Student: The target is a ChrR-like cupin domain-containing protein from Pseudomonadota: MNTMSHPLEGLQPHVRSHISAALERAGLDAWIPEGPGKWSLPLQFLSEENGQGGWVELMRLEPGTRLTRHRHHGEVHGLNLQGQRRLDNGRIVGMGDYVYEPVGNVDSWEAVGDEVLVLHVVVRGDVDYVATDGRVQRHITTADVKAGYHAFCAERGLQPRLD

The starting design is an 81-residue minibinder: MIRLEANLESGNVIVVEVEKEPGATNYEIKLALYKAVMKARKEYEKSLEEKGLSDDEIEDNLVELETKFHALLEEYLEENA

Computed backbone of the complex, before any changes:
């Protein structure tokens, strides 16, 4: 069985210190596995007192990993730190590129090229994975993401430092 | 042997199997299953492309597949810690 042997594996120098600092800030010793070829590292859970919620995270994707069709209830602000992804409209974005998604945006995208993709993303609300006819197949809230972080910490015997 | 079986609305059945290594942590098991699911997804996607399905039809199938395996993995980990 092969796993990611070190959280800095595949990262370029300009990203490594940022990831190391983010791990320390969150009290983590590894990226949180989120799905096939996909990991996350939370930076901040946003307040739900205004009914919006959301979270800020670093995402890590292996080349060839796809985020299937999903809808954002709020705005998304993404900054590519390393690697490339192909957006739904075919545009390739890479290091230094900023991507804005408006409220209600439906998107899918794929990590491409031969480098690990790393991006910083601010998600301002729930995420739904959806079929073409709009049927919601999976609904993700801020509480769900926070619970996943706490469960990961508990599983590894770590003391959570966020919220 | 860990075996997850996704029964899709199309009638297609996608199976993922991995060997459970002695002493493997839940983290290691999760990563092995995700790696196997990623491979199965790519093979399934290719098969749908070869059948001539549209991009939207393929995406609907991939969303369903990933949703089903997400639920199956959660169920497995809850039951087998």
């Amino acid at each position: 069985m092969n796993t990611m042997s070190h959280p800095l594996e595949g990262l370029q120098p300009h990203v490594r210190s940022h990831i190391s600092a983010a791990l320390e800030r969150a009290g983590l010793d590894a990226w949180i596995p989120e799905g096939p070829g996909k990991w996350s590292l939370p930076l901040q859970f946003l307040s739900e007192e205004n009914g919006q919620g959301g979270w800020v995270e670093l995402m890590r994707l292996e080349p060839g990993t796809r985020l299937t069709r999903h809808r954002h209830h709020g705005e998304v602000h993404g900054l590519n730190l390393q690697g490339q992804r192909r957006l739904d409209n075919g545009r390739i974005v890479g290091m230094g590129d900023y991507v804005y998604e408006p409220v209600g945006n439906v998107d899918s995208w794929e990590a491409v090229g031969d480098e690990v993709l790393v991006l910083h993303v601010v998600v301002r609300g729930d995420v739904d994975y959806v079929a073409t006819d709009g049927r919601v197949q999976r609904h993700i809230t801020t509480a769900d993401v926070k619970a996943g972080y706490h469960a990961f910490c508990a599983e590894r015997g770590l003391q959570p430092r966020l919220d | 042997m860990i075996r997850l079986e996704a029964n899709l609305e199309s009638g297609n059945v996608i199976v993922v199997e991995v060997e459970k290594e002695p002493g493997a942590t839940n983290y290691e098991i999760k990563l092995a299953l995700y790696k196997a699911v990623m491979k199965a997804r790519k093979e399934y996607e290719k098969s749908l492309e070869e059948k001539g399905l549209s991009d939207d039809e393929i995406e609907d199938n991939l969303v369903e597949l990933e949703t089903k395996f997400h639920a199956l993995l959660e169920e497995y980990l809850e039951e087998n810690a």

Where do they meet?

Tutor: The binder's first helix lies along the target's Pro33 to Pro36 stretch and reaches Phe152 on a target helix. Its second helix faces a more polar target surface that includes Arg66, Arg69, Tyr129, Thr132, Gln137 and Arg138. All structures and outcomes here are predictions, with no experiment behind them. Each mutant is compared with the parent, meaning the best design so far.

Student: What does Y34E do in the first helix?

Tutor: The modelled interaction gets much weaker. Binder Tyr34 rests against target Pro33, Glu34, Gly35 and Pro36. Glutamate hydrogen-bonds to the Gly35 backbone but covers only Gly35 and Pro36. Binder Lys30 also gains a bond to the target's Pro33 backbone, yet these bonds apparently cannot replace a broad ring lying along the chain.

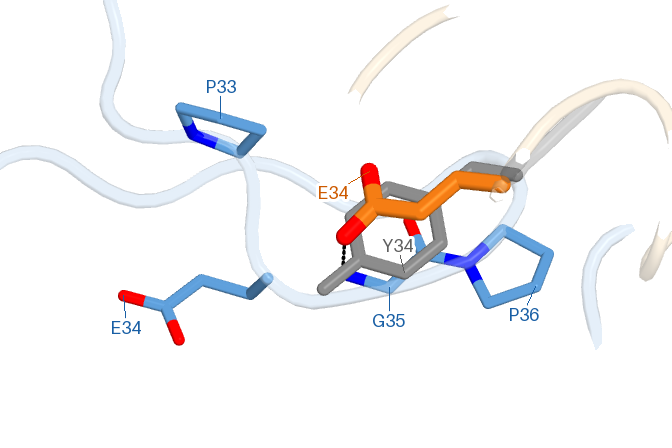
Y34E beside target Pro33 to Pro36, with the old side chain gray, the new one orange and target residues blue. In every panel, a dashed line is a polar contact in that particular model; the description keeps to bonds found in a majority of the models.

Student: And Y34F?

Tutor: Predicted binding is about the same, so the parent stays. Phenylalanine touches the same target residues as tyrosine, suggesting that the ring matters more than its hydroxyl.

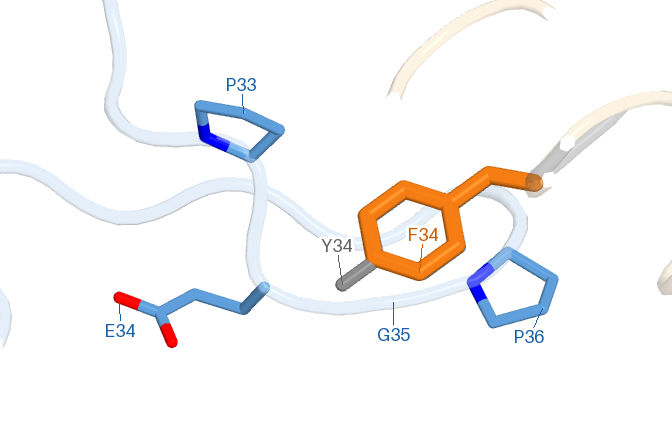
Y34F beside target Pro33, Glu34, Gly35 and Pro36.

Student: What about R41P, further along that helix?

Tutor: This mutant is expected to be a weaker binder. Binder Arg41 leans against target Arg66, putting like charges together, whereas proline makes no lasting contact. Removing that repulsion sounds helpful, and binder Lys42 gains a salt bridge to target Glu110. But proline lacks the backbone hydrogen a helix needs, which probably costs more.

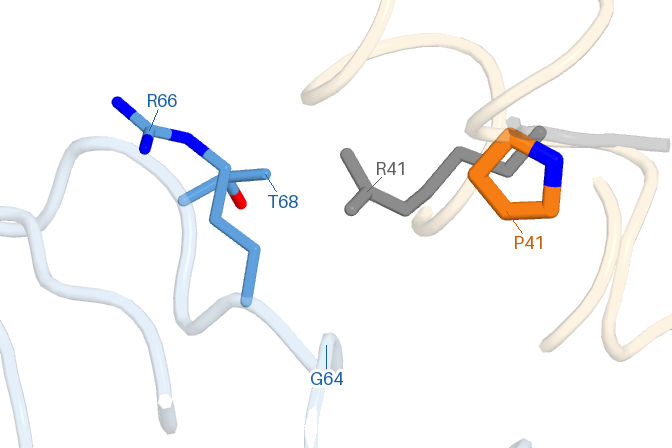
R41P with target Gly64, Arg66 and Thr68.

Student: How does D56W fare in the second helix?

Tutor: It weakens the modelled interaction. Binder Asp56 holds target Arg69 through a salt bridge and a backbone hydrogen bond. Tryptophan gives up both and settles against target Thr132, which seems a poor exchange for the charge pair.

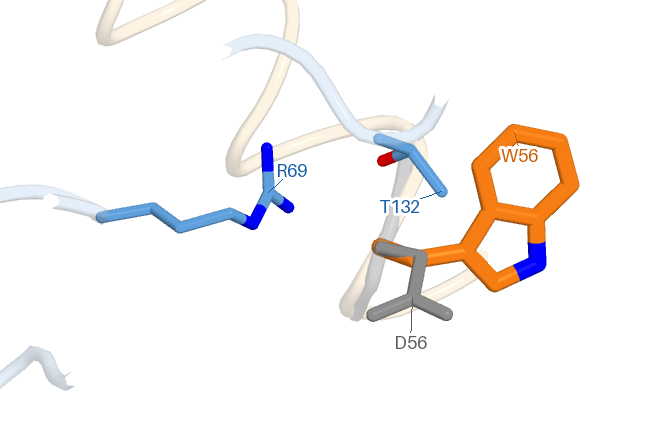
D56W with target Arg69 and Thr132.

Student: What happens with T67N?

Tutor: The modelled interaction gets stronger, and this mutant becomes the parent. Thr67, in the binder's second helix, touches only target Gln137, while asparagine also reaches Tyr129 and Arg138. Its amide may fit this largely polar patch better, though no new hydrogen bond appears.

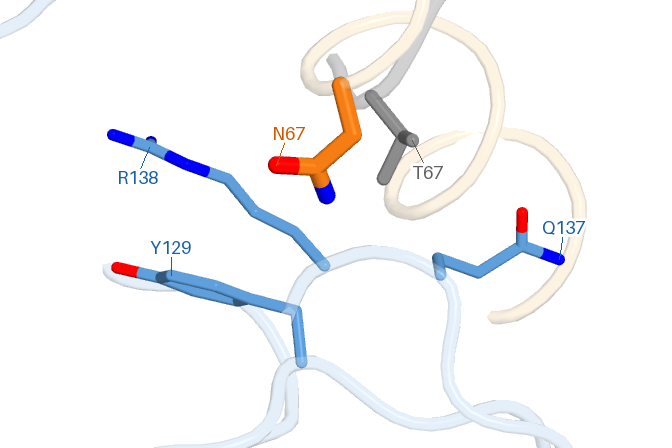
T67N with target Tyr129, Gln137 and Arg138.

Student: And Y27I+Y44L, both in the first helix?

Tutor: The pair is expected to give a stronger binder, and both replacements carry forward. Binder Tyr27 contacts target Pro33, Phe152 and Arg156. Isoleucine lets go of Pro33, keeps the others and adds Met4 and Glu155, while binder Leu31 also picks up Met4. Position 44 has no stable target contact before or after. A compact hydrophobic group may nestle well between Met4 and Phe152, but neither replacement can be credited separately.

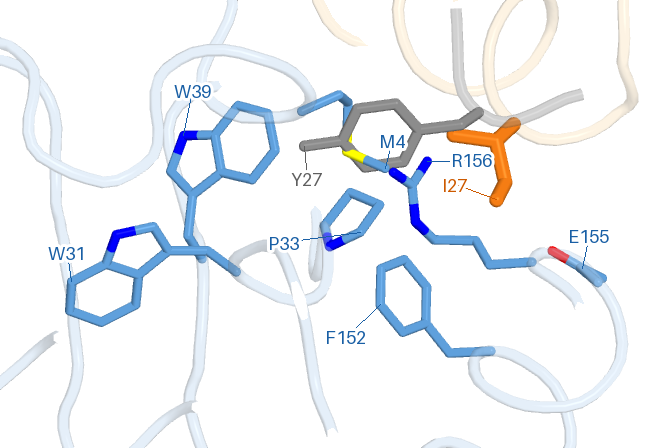
Y27I among target residues including Met4, Pro33, Phe152, Glu155 and Arg156.

Student: What comes of E9V+D60E?

Tutor: Predicted binding becomes far weaker. Valine removes the salt bridge from Glu9, in a binder loop, to target Arg135. In the second helix, Asp60 pairs with target Arg69, touches Ala131 and hydrogen-bonds to both the side chain and backbone of Thr132. The longer glutamate keeps only a bond to Thr132, so preserving charge does not preserve geometry. Either replacement, or both, could be responsible.

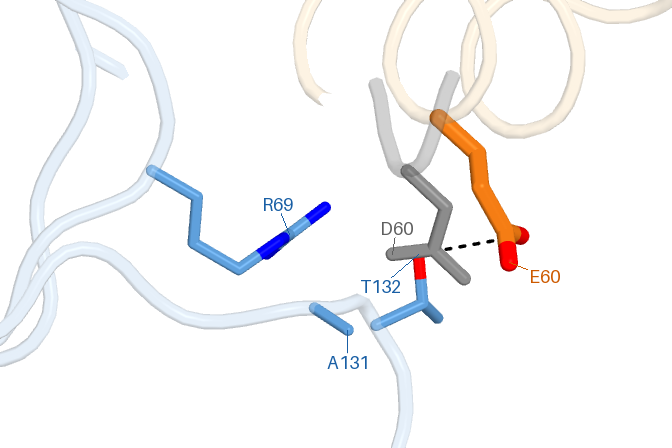
D60E with target Arg69, Ala131 and Thr132.

Student: How about D56E+V63I?

Tutor: The modelled interaction gets weaker. Binder Glu56 only grazes target Arg69 and Thr132, losing aspartate's salt bridge and backbone bond. On the same helix, Val63 sits against target Thr68, Arg69, Tyr129 and Gln137, and isoleucine loses Tyr129. Both side chains grow by a carbon, which may spoil a close fit, but their effects cannot be separated.

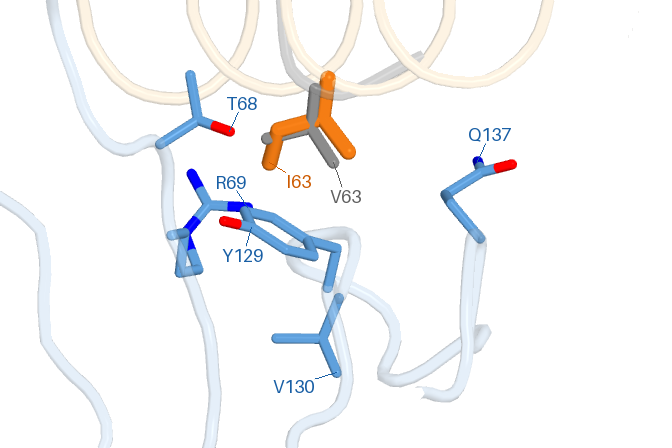
V63I with target Thr68, Arg69, Tyr129, Val130 and Gln137.

Student: Back in the first helix, what does Y34I do?

Tutor: It is expected to make a much weaker binder. Tyrosine covers target Pro33 to Pro36, but the isoleucine mutant cannot be placed reliably, so there are no new contacts to interpret. Hydrophobicity alone seems insufficient without the flat ring.

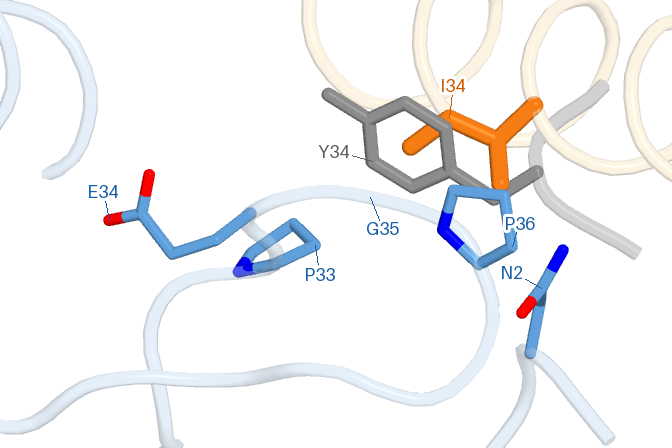
Y34I with target Asn2 and Pro33 to Pro36.

Student: And Y34F on the current parent?

Tutor: The modelled interaction is again essentially unchanged, and Tyr34 stays. Phenylalanine covers the same target stretch. The backbone bond from binder Asp56 to target Arg69 disappears at no evident cost.

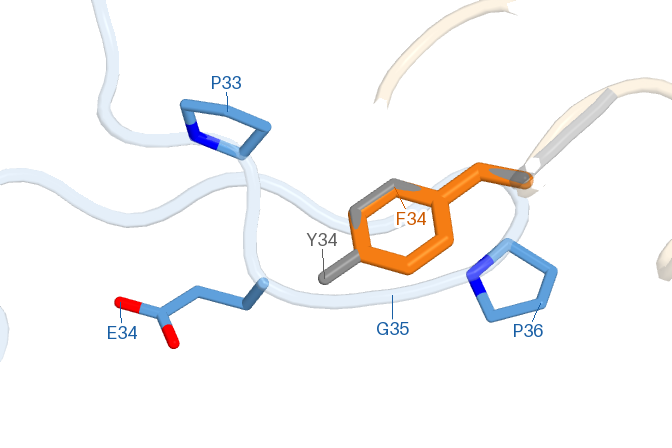
Y34F alongside the target's Pro33 to Pro36 stretch.

Student: What does I27R do?

Tutor: Predicted binding weakens. Binder Ile27 contacts target Met4, Phe152, Glu155 and Arg156. Arginine touches Pro33 and Phe152 but brings its positive charge near Arg156, and both it and binder Leu31 lose Met4. Repulsion and lost hydrophobic contact probably both contribute.

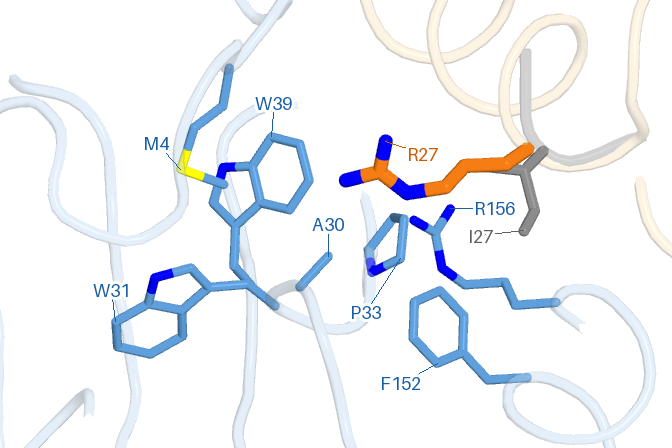
I27R among target residues including Met4, Pro33, Phe152 and Arg156.

Student: What about V63Q?

Tutor: The modelled interaction gets much weaker. Glutamine keeps valine's contacts with target Thr68, Tyr129 and Gln137, and even hydrogen-bonds to Thr68, Gln137 and the Arg69 backbone. However, binder Met38 loses target Thr65, binder Glu64 loses Gln137, and binder Asp56 loses its backbone bond to Arg69. Perhaps the longer side chain shifts the binder, and its new bonds fail to repay the cost of stripping water from an amide.

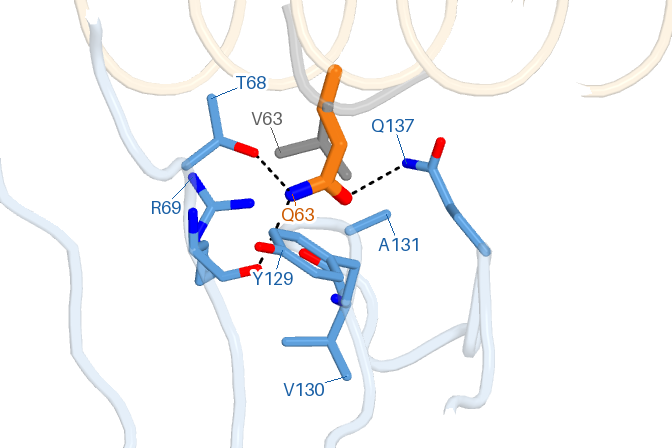
V63Q among target residues including Thr68, Arg69, Tyr129 and Gln137.

Student: How does R41M fare?

Tutor: It is expected to be a stronger binder and becomes the parent. In the outgoing parent, binder Arg41 hydrogen-bonds to the target's Gly64 backbone; methionine instead rests on target Pro36. Salt bridges also form from binder Lys42 to target Glu110 and from binder Glu45 to target Arg66. Like proline, methionine removes a positive charge near Arg66, but it suits a helix, which may explain their opposite outcomes.

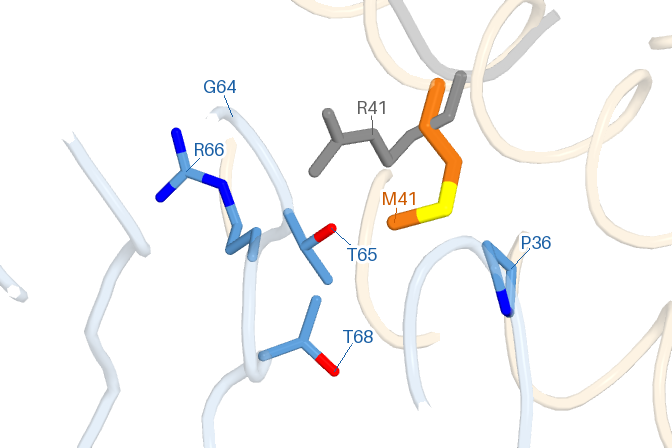
R41M with target Pro36, Gly64, Thr65, Arg66 and Thr68.

Student: And M38G+N67S?

Tutor: Predicted binding stays roughly level, so the parent is retained. Binder Met38 touches target Pro36 and Thr65, while glycine merely brushes Pro36. Binder Ser67 keeps target Gln137 but loses asparagine's reach to Tyr129 and Arg138. The contacts do not explain why these losses are tolerated, which also cautions against attributing the T67N gain to reach alone.

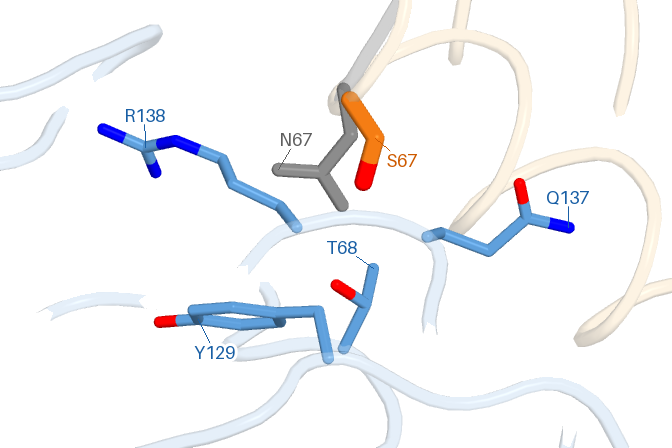
N67S with target Thr68, Tyr129, Gln137 and Arg138.

Student: What does E64Q do?

Tutor: The modelled interaction hardly changes, and the replacement is not kept. Glu64, in the binder's second helix, lies against target Gln137, whereas glutamine only skims Arg135 and Gln137. Neither that contact nor the charge seems to contribute much.

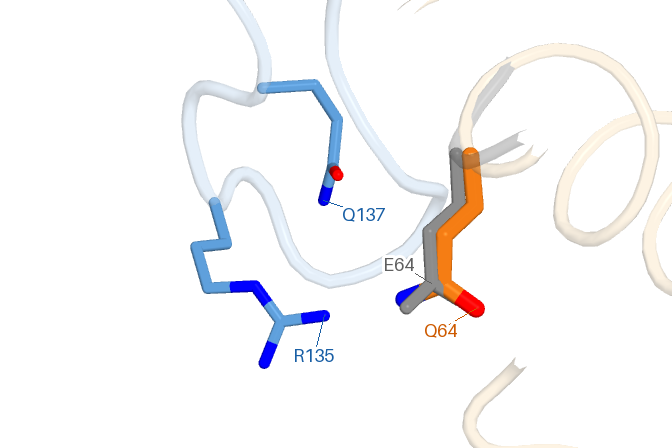
E64Q with target Arg135 and Gln137.

Student: Which design comes out best overall?

Tutor: The one carrying Y27I+R41M+Y44L+T67N, which has a confidently modelled interface and is expected to be a much stronger binder than the start: MIRLEANLESGNVIVVEVEKEPGATNIEIKLALYKAVMKAMKELEKSLEEKGLSDDEIEDNLVELENKFHALLEEYLEENA

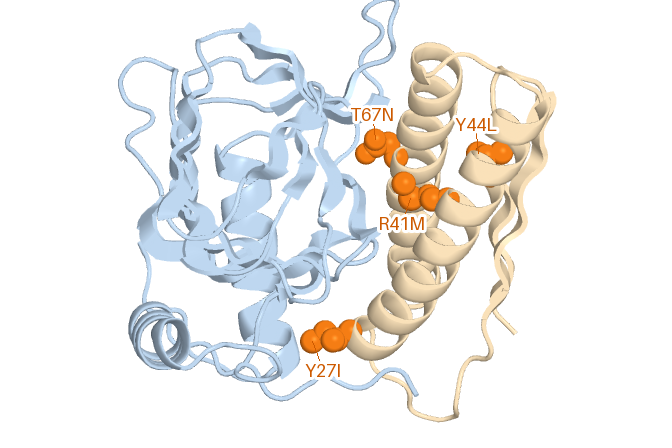
The final complex, with the target pale blue, the binder pale orange and side chains that differ from the start as orange spheres.

Student: So what does this target want from a binder?

Tutor: On the binder's first helix, the predictions favor an aromatic ring at 34, tyrosine or phenylalanine, across target Pro33 to Pro36. Around it they favor hydrophobic side chains: Ile27, introduced together with Leu44, near target Met4 and Phe152, and Met41 against target Pro36.

On the second helix, they favor short acidic side chains at 56 and 60 facing target Arg69, a small nonpolar valine at 63, and asparagine over threonine at 67. The case for Asp60, like that for the loop's Glu9, rests on contacts and a paired replacement. Binder position 64 looks more forgiving, as may 38.

The predictions disfavor losing the ring at 34, arginine at 27, proline at 41, tryptophan at 56 and glutamine at 63. Extra hydrogen bonds appear to be no substitute for a side chain whose shape fits the surface.